The target is a CVNH domain-containing protein.

Target sequence: MLRSIALLAGLASAAPASADVDYFDTPSGNINCSVGIDRDMSDVICTIFERTPTLPRPGNCRSSGHTVSMTNRGPVTVECDRPGTSYARPSGPGPQVLQYGERWDIGGILCVSSRKGLECRNESGHGFFLSRAKQVVY

Starting minibinder: MLTKSQQIVLDFTLKAQKLYDEDDYDAFEKEFDRVVEEKAKNDPELKYQLGLVALSVYRIFYVMRARRNQ

The two are predicted to dock like this:
């Protein structure tokens, strides 16, 4: 019931930002992330589309992409695939880009974009680094 | 009054919500692929919008599971 109400609110806006959720890409569009805040919990979910794998795959993946996620305090979860996360915007990165040198600081999660890749770290010291050459979880 | 693309996105969102509420991820994934192939094959922007809806459904599930596990 609560899940249905939240989905309808998201549908009505047709925009992801109105429900304390936001999205960003790295400048090349190779990494897409979403971030959210729900009271005392925040989260980040990122997908990298093109990579040379350096993490174990947690099962059969539908695409060459890889999805990683964490809350502001929890450990990183590594996932293969889910609907919608394997589709990059055809005109390049989406409308919101975390430019090289910029940071996104939401609710105890800090993401930093650089030419070397995207790094996100939470309050507990867990985090991940994503690049074409290397994916690291800590 | 909704445009054709807006109606497609709405229809998918309602179906996706139902499938998510039934905890049927295989059906959800199949429905997404079907809608993209049938309705957005030659419409990359609509395909992207449908992808955002799919991610939004997943995010609701993710947050609820994460909160239960805190």
């Amino acid at each position: 019931m609560l899940r249905s109400i939240a989905l309808l609110a998201g549908l009505a806006s047709a925009a992801p930002a109105s429900a304390d959720v936001d999205y960003f890409d790295t400048p090349s569009g190779n990494i897409n992330c979403s971030v959210g805040i729900d009271r005392d919990m925040s989260d980040v979910i990122c997908t990298i589309f093109e990579r040379t794998p350096t993490l174990p795959r947690p099962g059969n993946c539908r695409s060459s992409g890889h999805t990683v996620s964490m809350t502001n305090r929890g450990p990183v979860t590594v996932e293969c695939d889910r609907p919608g996360t394997s589709y990059a915007r055809p005109s390049g990165p989406g409308p919101q880009v975390l430019q090289y040198g910029e940071r996104w600081d939401i609710g105890g999660i800090l993401c930093v974009s650089s030419r070397k890749g995207l790094e996100c770290r939470n309050e507990s010291g867990h985090g991940f680094f994503l690049s074409r050459a290397k994916q690291v979880v800590y | 009054m909704l445009t054709k693309s807006q109606q497609i996105v709405l229809d998918f969102t309602l179906k996706a919500q139902k499938l998510y509420d039934e905890d049927d991820y295989d059906a959800f994934e199949k429905e997404f692929d079907r809608v993209v192939e049938e309705k957005a094959k030659n419409d990359p922007e609509l395909k992207y919008q449908l992808g955002l809806v799919a991610l939004s459904v997943y995010r609701i599930f993710y947050v609820m599971r994460a909160r239960r596990n805190q």

All structures here are computed, and every verdict on binding is a prediction rather than a measurement.

Would D33S+R59M+M64I be expected to mature the affinity of the starting design, our first template?

Prediction: No, it erodes affinity severely, and the model cannot place the binder reliably. In the template, Asp33 pairs with target Arg62, and Met64 only grazes target Arg3. Binder Arg59 packs on target Val21 and Ser34, hydrogen-bonds to Ser34 and forms a salt bridge with Asp43. Removing the charges at 33 and 59 is a plausible cause.

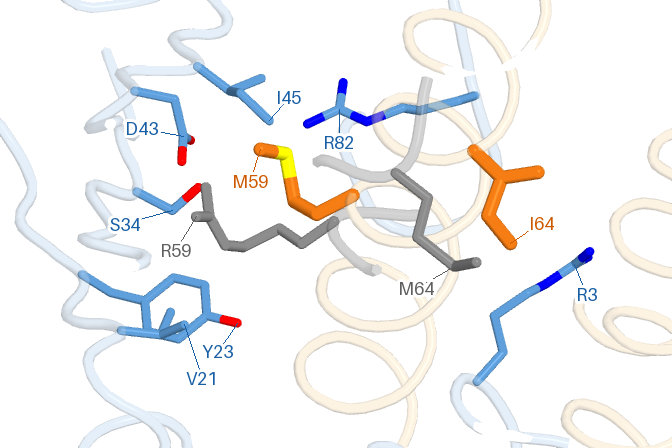
R59M and M64I overlaid on the template's pose near target Arg3, Ser34 and Asp43, with old side chains gray, new ones orange and target residues blue. In every panel, a dashed line is a polar contact in that particular model; only those that persist from model to model count as bonds in the text.

Does R59M+V63L weaken or strengthen predicted binding?

Prediction: It weakens it greatly, leaving no dependable pose. Binder Val63 rests on target Met41, and leucine is a modest enlargement. Suspicion falls more on the recurring R59M, since methionine cannot supply arginine's charge, though that mutation is never tested alone.

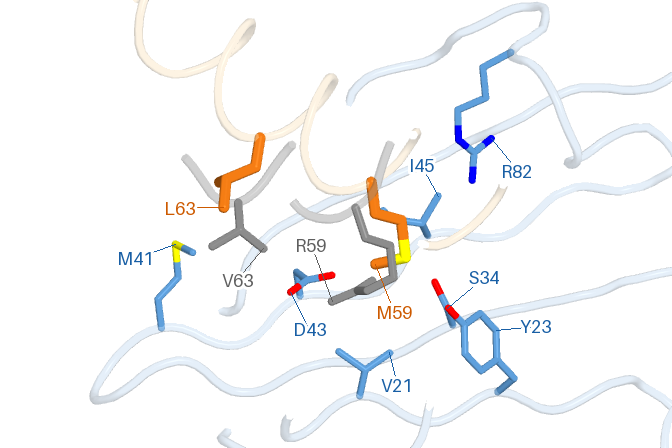
R59M and V63L overlaid on the template's pose, near target Ser34, Met41 and Asp43.

Is modelled binding better after E29H+R67F, or not?

Prediction: Not. It is far worse, and the binder's placement is uncertain. Binder Glu29 forms a salt bridge with target Arg62, while binder Arg67 pairs with target Asp38 and Asp40. Neither replacement is likely to keep those bridges, and phenylalanine has no polar group to offer instead.

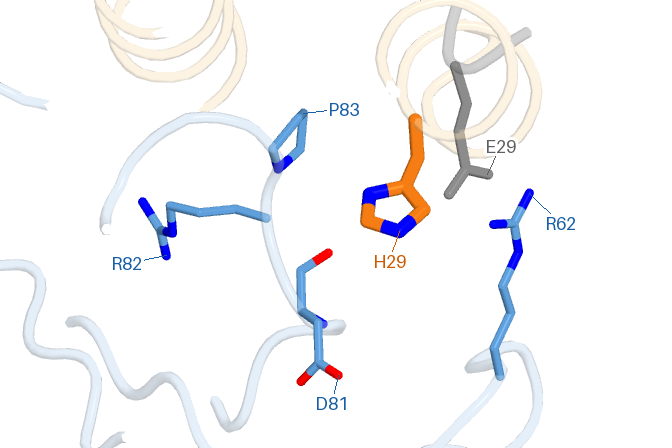
E29H beside target Arg62 and Pro83.

Please excuse the basic question, but what does I60M+R67Y do to computed affinity?

Prediction: It raises it, and this design becomes the template. Binder Met60 packs on target Ala6 and Leu7, as isoleucine does. Binder Tyr67 gives up arginine's salt bridges but also escapes the like charge of target Arg39. It lies against target Met41, Ser42, Asp43 and Thr71 and hydrogen-bonds to Asp43, while binder Val63 and Ala66 lose touch with Met41. A ring with a polar tip seems to suit this mixed surface, although Met60 may share the credit.

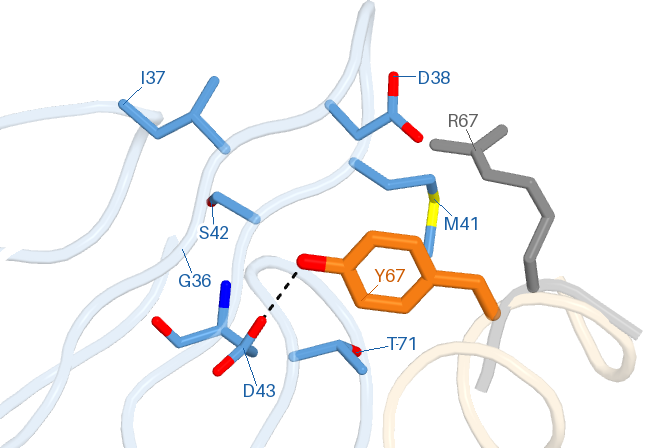
R67Y among target Asp38, Met41, Ser42, Asp43 and Thr71.

Would F28Y+Y48N+A54Y be expected to hurt how this binder sticks?

Prediction: Yes, badly, with no trustworthy pose. Binder Phe28 and Ala54 both touch target Pro83, so enlarging them together might crowd it. Binder Tyr48 lies on target Arg89 and Pro90 and hydrogen-bonds to Arg89, a reach that the shorter asparagine probably lacks.

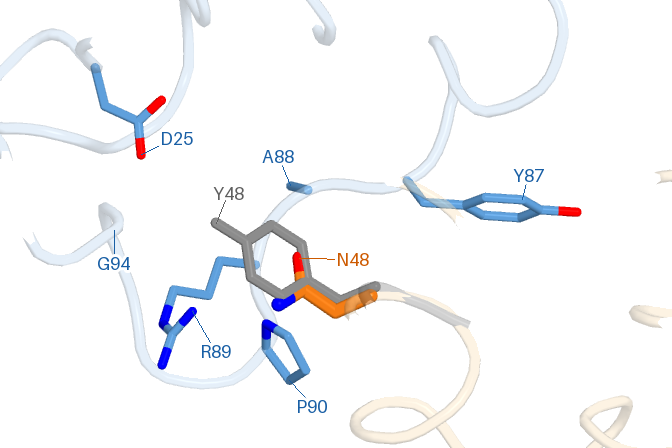
Y48N overlaid on the template's pose, near target Arg89 and Pro90.

Would L10A+Y62Q+A66L count as affinity-maturing in the model?

Prediction: No, affinity falls sharply and the docking is unresolved. Binder Leu10 has no stable target contact, and Ala66 merely brushes target Thr71. Binder Tyr62, however, spreads across target Asp43, Ile45 and Ser69, so losing its flat ring is the most evident cost.

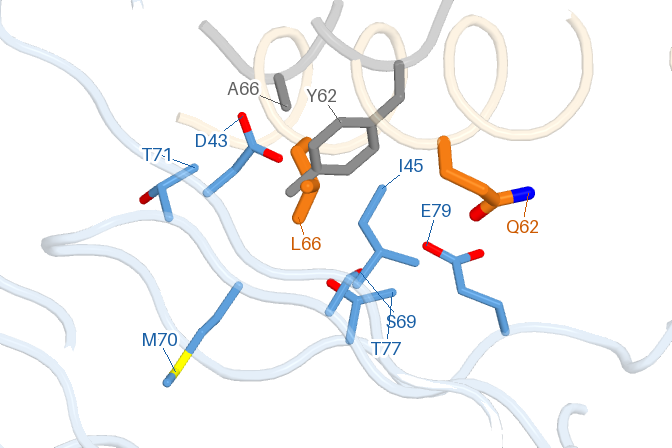
Y62Q and A66L near target Asp43, Ile45, Ser69 and Thr71.

Does A16P+E29Q+Y58L strengthen or weaken computed binding?

Prediction: It weakens it severely, and no convincing complex emerges. Binder Tyr58 packs on target Ile45 and Arg82 and hydrogen-bonds to Glu79, whereas leucine offers less surface and no hydroxyl. Binder Glu29 touches target Pro83. Binder Ala16 makes no lasting contact, but a proline there could disrupt the first helix.

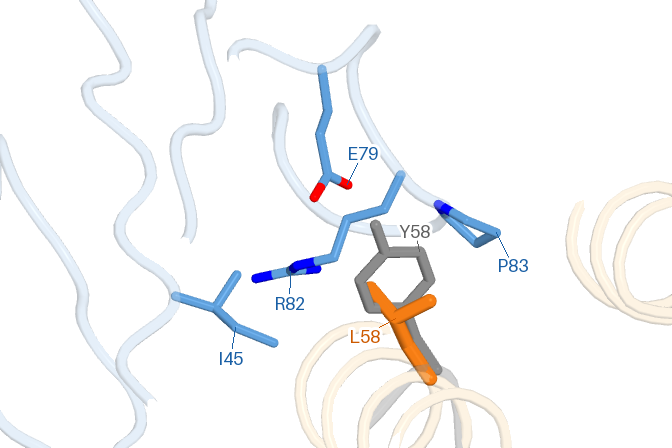
Y58L overlaid on the template's pose, near target Ile45, Glu79 and Arg82.

Is predicted binding better after A16D+F32W+P44T, or not?

Prediction: Not. It is much worse, and the binder docks differently. Binder Phe32 sits on target Pro83, Gly84 and Tyr87, but Trp32 ends up hydrogen-bonded to target Asp38 instead. Binder Thr44 loses proline's contact with target Pro90, and Asp16 finds no steady partner. Tryptophan may be too bulky for the original site.

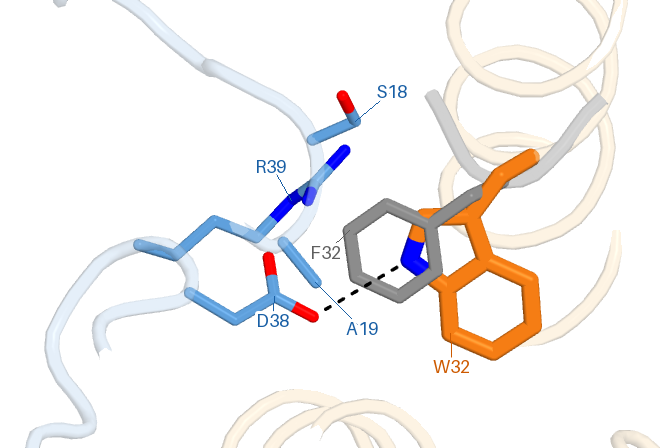
F32W near target Asp38 and Arg39, with the old binder overlaid on the new pose.

What does F32M+L55W+R59E do to predicted affinity?

Prediction: It reduces it drastically, and the pose cannot be pinned down. Binder position 32 loses the ring that meets target Pro83 and Tyr87, and Leu55, packed on target Tyr23 and Arg82, becomes much larger. Binder Glu59 would also bring a negative charge to target Asp43, probably turning attraction into repulsion.

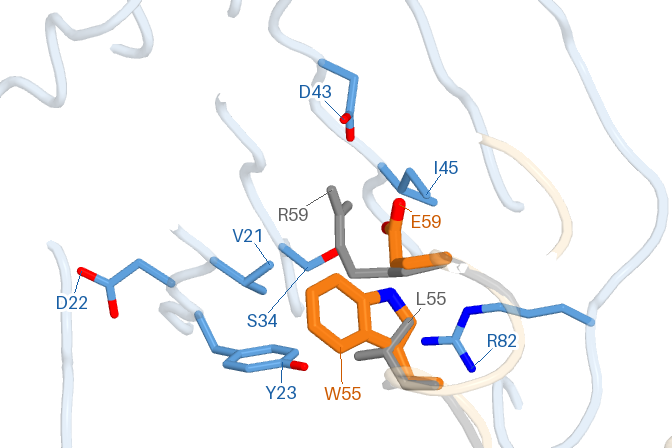
R59E and L55W overlaid on the template's pose, near target Tyr23, Asp43 and Arg82.

Would Y20F+L55I+Y67W hurt the binder's modelled grip?

Prediction: Yes, considerably. Binder Phe20 touches target Ser4 in place of Arg3, and Ile55 keeps target Tyr23 but loses Arg82. Binder Trp67 packs on target Asp38 and Met41, giving up Ser42, Thr71 and the hydrogen bond to Asp43. With the earlier phenylalanine design, this hints that aromatic character alone is insufficient at 67.

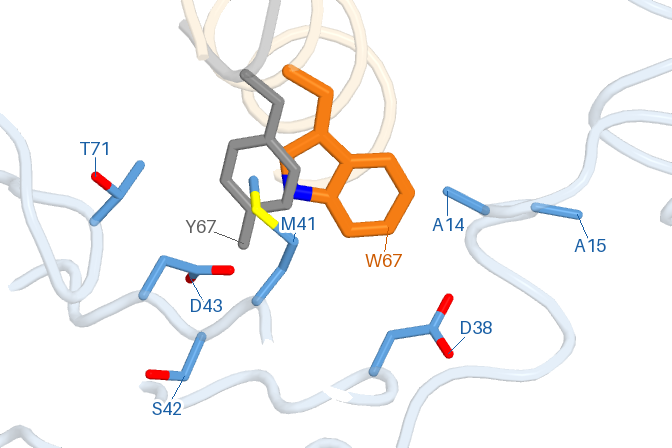
Y67W near target Asp38, Met41, Asp43 and Thr71.

Would D21Y+E29D+R59Q be predicted to mature affinity?

Prediction: No, it erodes it heavily, with no settled binding mode. Binder Asp21 only skims target Arg3, and Glu29 rests on target Pro83. Glutamine at binder position 59 can donate hydrogen bonds but cannot form the salt bridge to target Asp43, again suggesting a need for arginine.

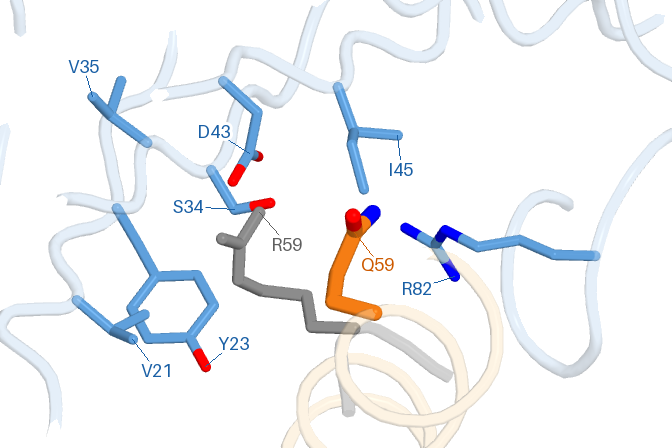
R59Q overlaid on the template's pose, near target Ser34 and Asp43.

Does Q6E+A54Y weaken or strengthen binding in the model?

Prediction: It weakens it greatly, and the binder's position is in doubt. Glu6 adds a charge where binder Gln6 touches the nonpolar target Leu11, and Tyr54 adds bulk where alanine meets target Pro83. This design cannot distinguish their effects.

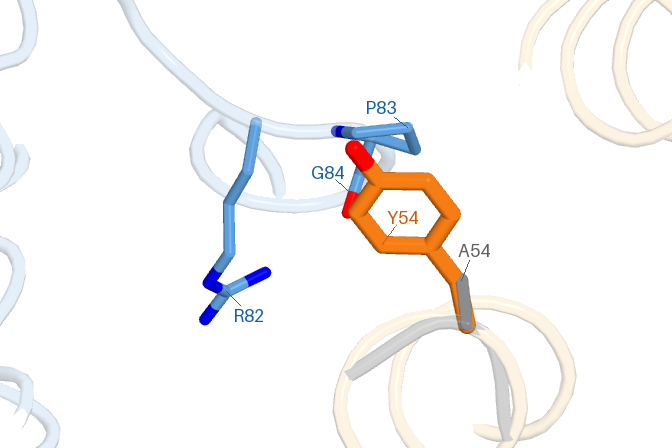
A54Y overlaid on the template's pose, beside target Arg82, Pro83 and Gly84.

Is computed binding better after V36I+A54Y+Y58W, or not?

Prediction: Better, yes, by a wide margin, and this design becomes the template. Binder Ile36 keeps valine's contact with target Tyr87. Binder Tyr54 extends beyond target Pro83 to Arg82 and Gly84, while Trp58 packs on target Ile45, Glu79 and Arg82 without tyrosine's hydrogen bond.

The pose shifts. Binder Arg59 gains a hydrogen bond to the backbone of target Ser34, Met60 reaches target Pro16, and Tyr48 trades target Arg89 for Ala88. Binder Phe28 and Glu29 leave target Pro83. Broad rings plausibly suit the exposed proline and glycine and the long arginine side chain here. Yet A54Y also appears in two much poorer designs, so any benefit seems to depend on the accompanying mutations.

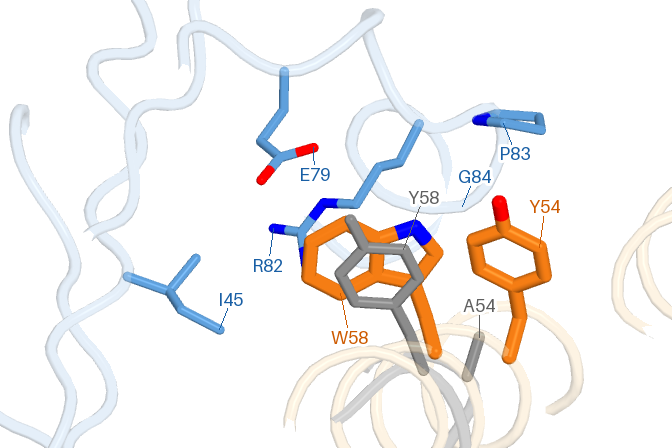
Y58W and A54Y with target Ile45, Glu79, Arg82, Pro83 and Gly84.

What does Q6E+S56Q do to expected affinity?

Prediction: It reduces it steeply, leaving no credible pose. Neither binder Gln6 nor Ser56 touches the target consistently in this template, so the contacts do not explain the result. Both designs containing Q6E fare poorly, but neither isolates it.

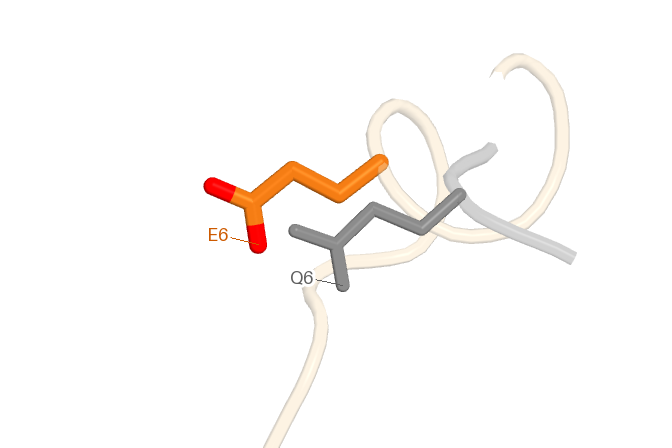
Q6E, with no target residue close enough to be drawn.

Would T13M+K47F be expected to hurt binding?

Prediction: Yes, a great deal, and the model settles on no clear arrangement. Binder Thr13 has no regular partner, while Lys47 packs on target Tyr87. A rigid ring may fit there less well than lysine's flexible chain, though Met13 could also be responsible.

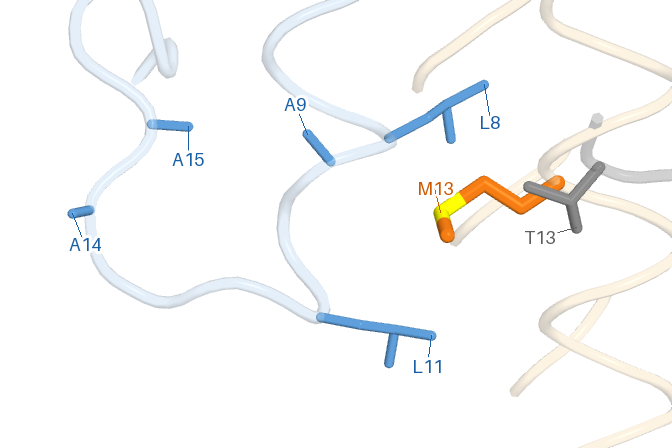
T13M near target Leu8, Leu11 and Ala14.

Would L10N+L52K be considered affinity-maturing by the model?

Prediction: No, affinity drops markedly and the pose shifts. Binder Leu52 packs on target Ala88, a small nonpolar partner that the charged Lys52 fails to hold. Position 10 has no stable target contact before or after. Binder Tyr20 and Met64 pick up target Arg3, but Tyr67 loses a hydrogen bond to the backbone of target Gly36.

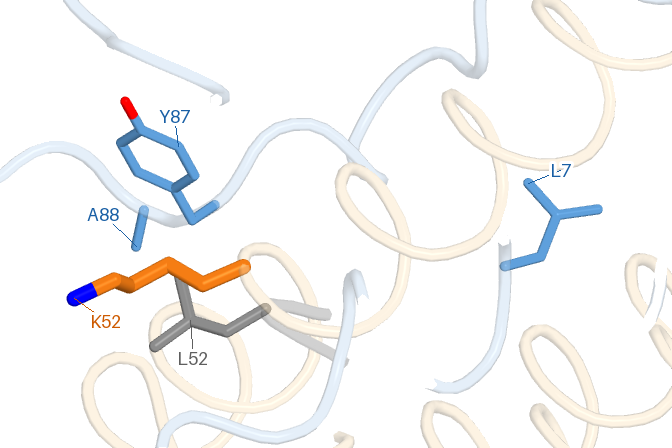
L52K near target Tyr87 and Ala88.

Does G51K+Y54K strengthen or weaken predicted binding?

Prediction: It weakens it greatly, and the binder adopts another pose. In the template, Gly51 lightly touches target Gly84 and Ala88, and Tyr54 covers target Arg82 through Gly84. Binder Lys51 and Lys54 instead form salt bridges with target Asp40 and Asp38, respectively. Their bulk and charge may be unwelcome near Arg82, and the new bridges apparently do not compensate.

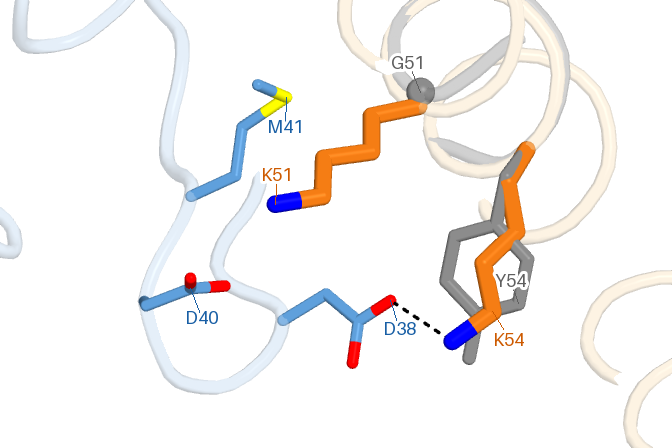
Y54K and G51K near target Asp38, Asp40 and Met41, with the old binder overlaid on the new pose.

Is modelled binding better after K47R+A66F, or not?

Prediction: Not. It is far worse, with no reliable placement. Arginine keeps the charge of binder Lys47 but brings a broader tip to target Tyr87. Binder Ala66 only just reaches target Thr71, and both leucine and phenylalanine there appear in poor designs, so space may be tight.

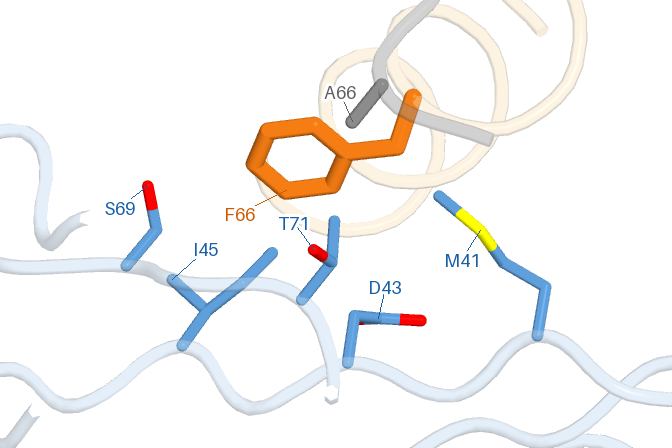
A66F near target Met41, Asp43, Ser69 and Thr71.

The best design overall carries V36I+A54Y+Y58W+I60M+R67Y. It is predicted to bind far better than the start, and its interface is modelled with confidence.

Final sequence: MLTKSQQIVLDFTLKAQKLYDEDDYDAFEKEFDRVIEEKAKNDPELKYQLGLVYLSVWRMFYVMRAYRNQ

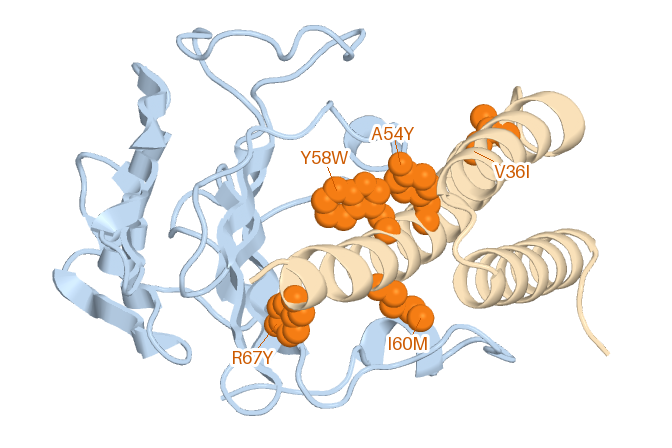
The final complex, with the target pale blue, the binder pale orange and side chains that differ from the start shown as orange spheres.

The predictions favor a binder whose third helix carries most of the interface, although every design combines mutations and individual preferences remain inferences. At the center, they favor arginine at binder position 59, pairing with target Asp43 and hydrogen-bonding to Ser34. Around it they favor aromatic residues: Trp58 on target Ile45, Glu79 and Arg82, Tyr54 on target Arg82 through Gly84 when accompanied by Trp58 and Ile36, and Tyr62 on target Asp43, Ile45 and Ser69. Binder Tyr67 combines packing around target Met41 and Thr71 with hydrogen bonds to Asp43 and the Gly36 backbone.

Further support comes mainly from nonpolar packing. Binder Phe32, Ile36 and the flexible Lys47 gather around target Tyr87, binder Tyr48 and Leu52 cover target Ala88, Leu55 meets target Arg82, Gly84 and Thr85, and Met60 rests on target Pro16.

The predictions argue against removing the positive charge at binder position 59, shrinking the rings at 48, 58 or 62, replacing Phe32 or Leu55, and using phenylalanine or tryptophan at 67. They also disfavor lysine at 51, 52 or 54, bulk at 66, and glutamate at 6, where the reason remains unclear.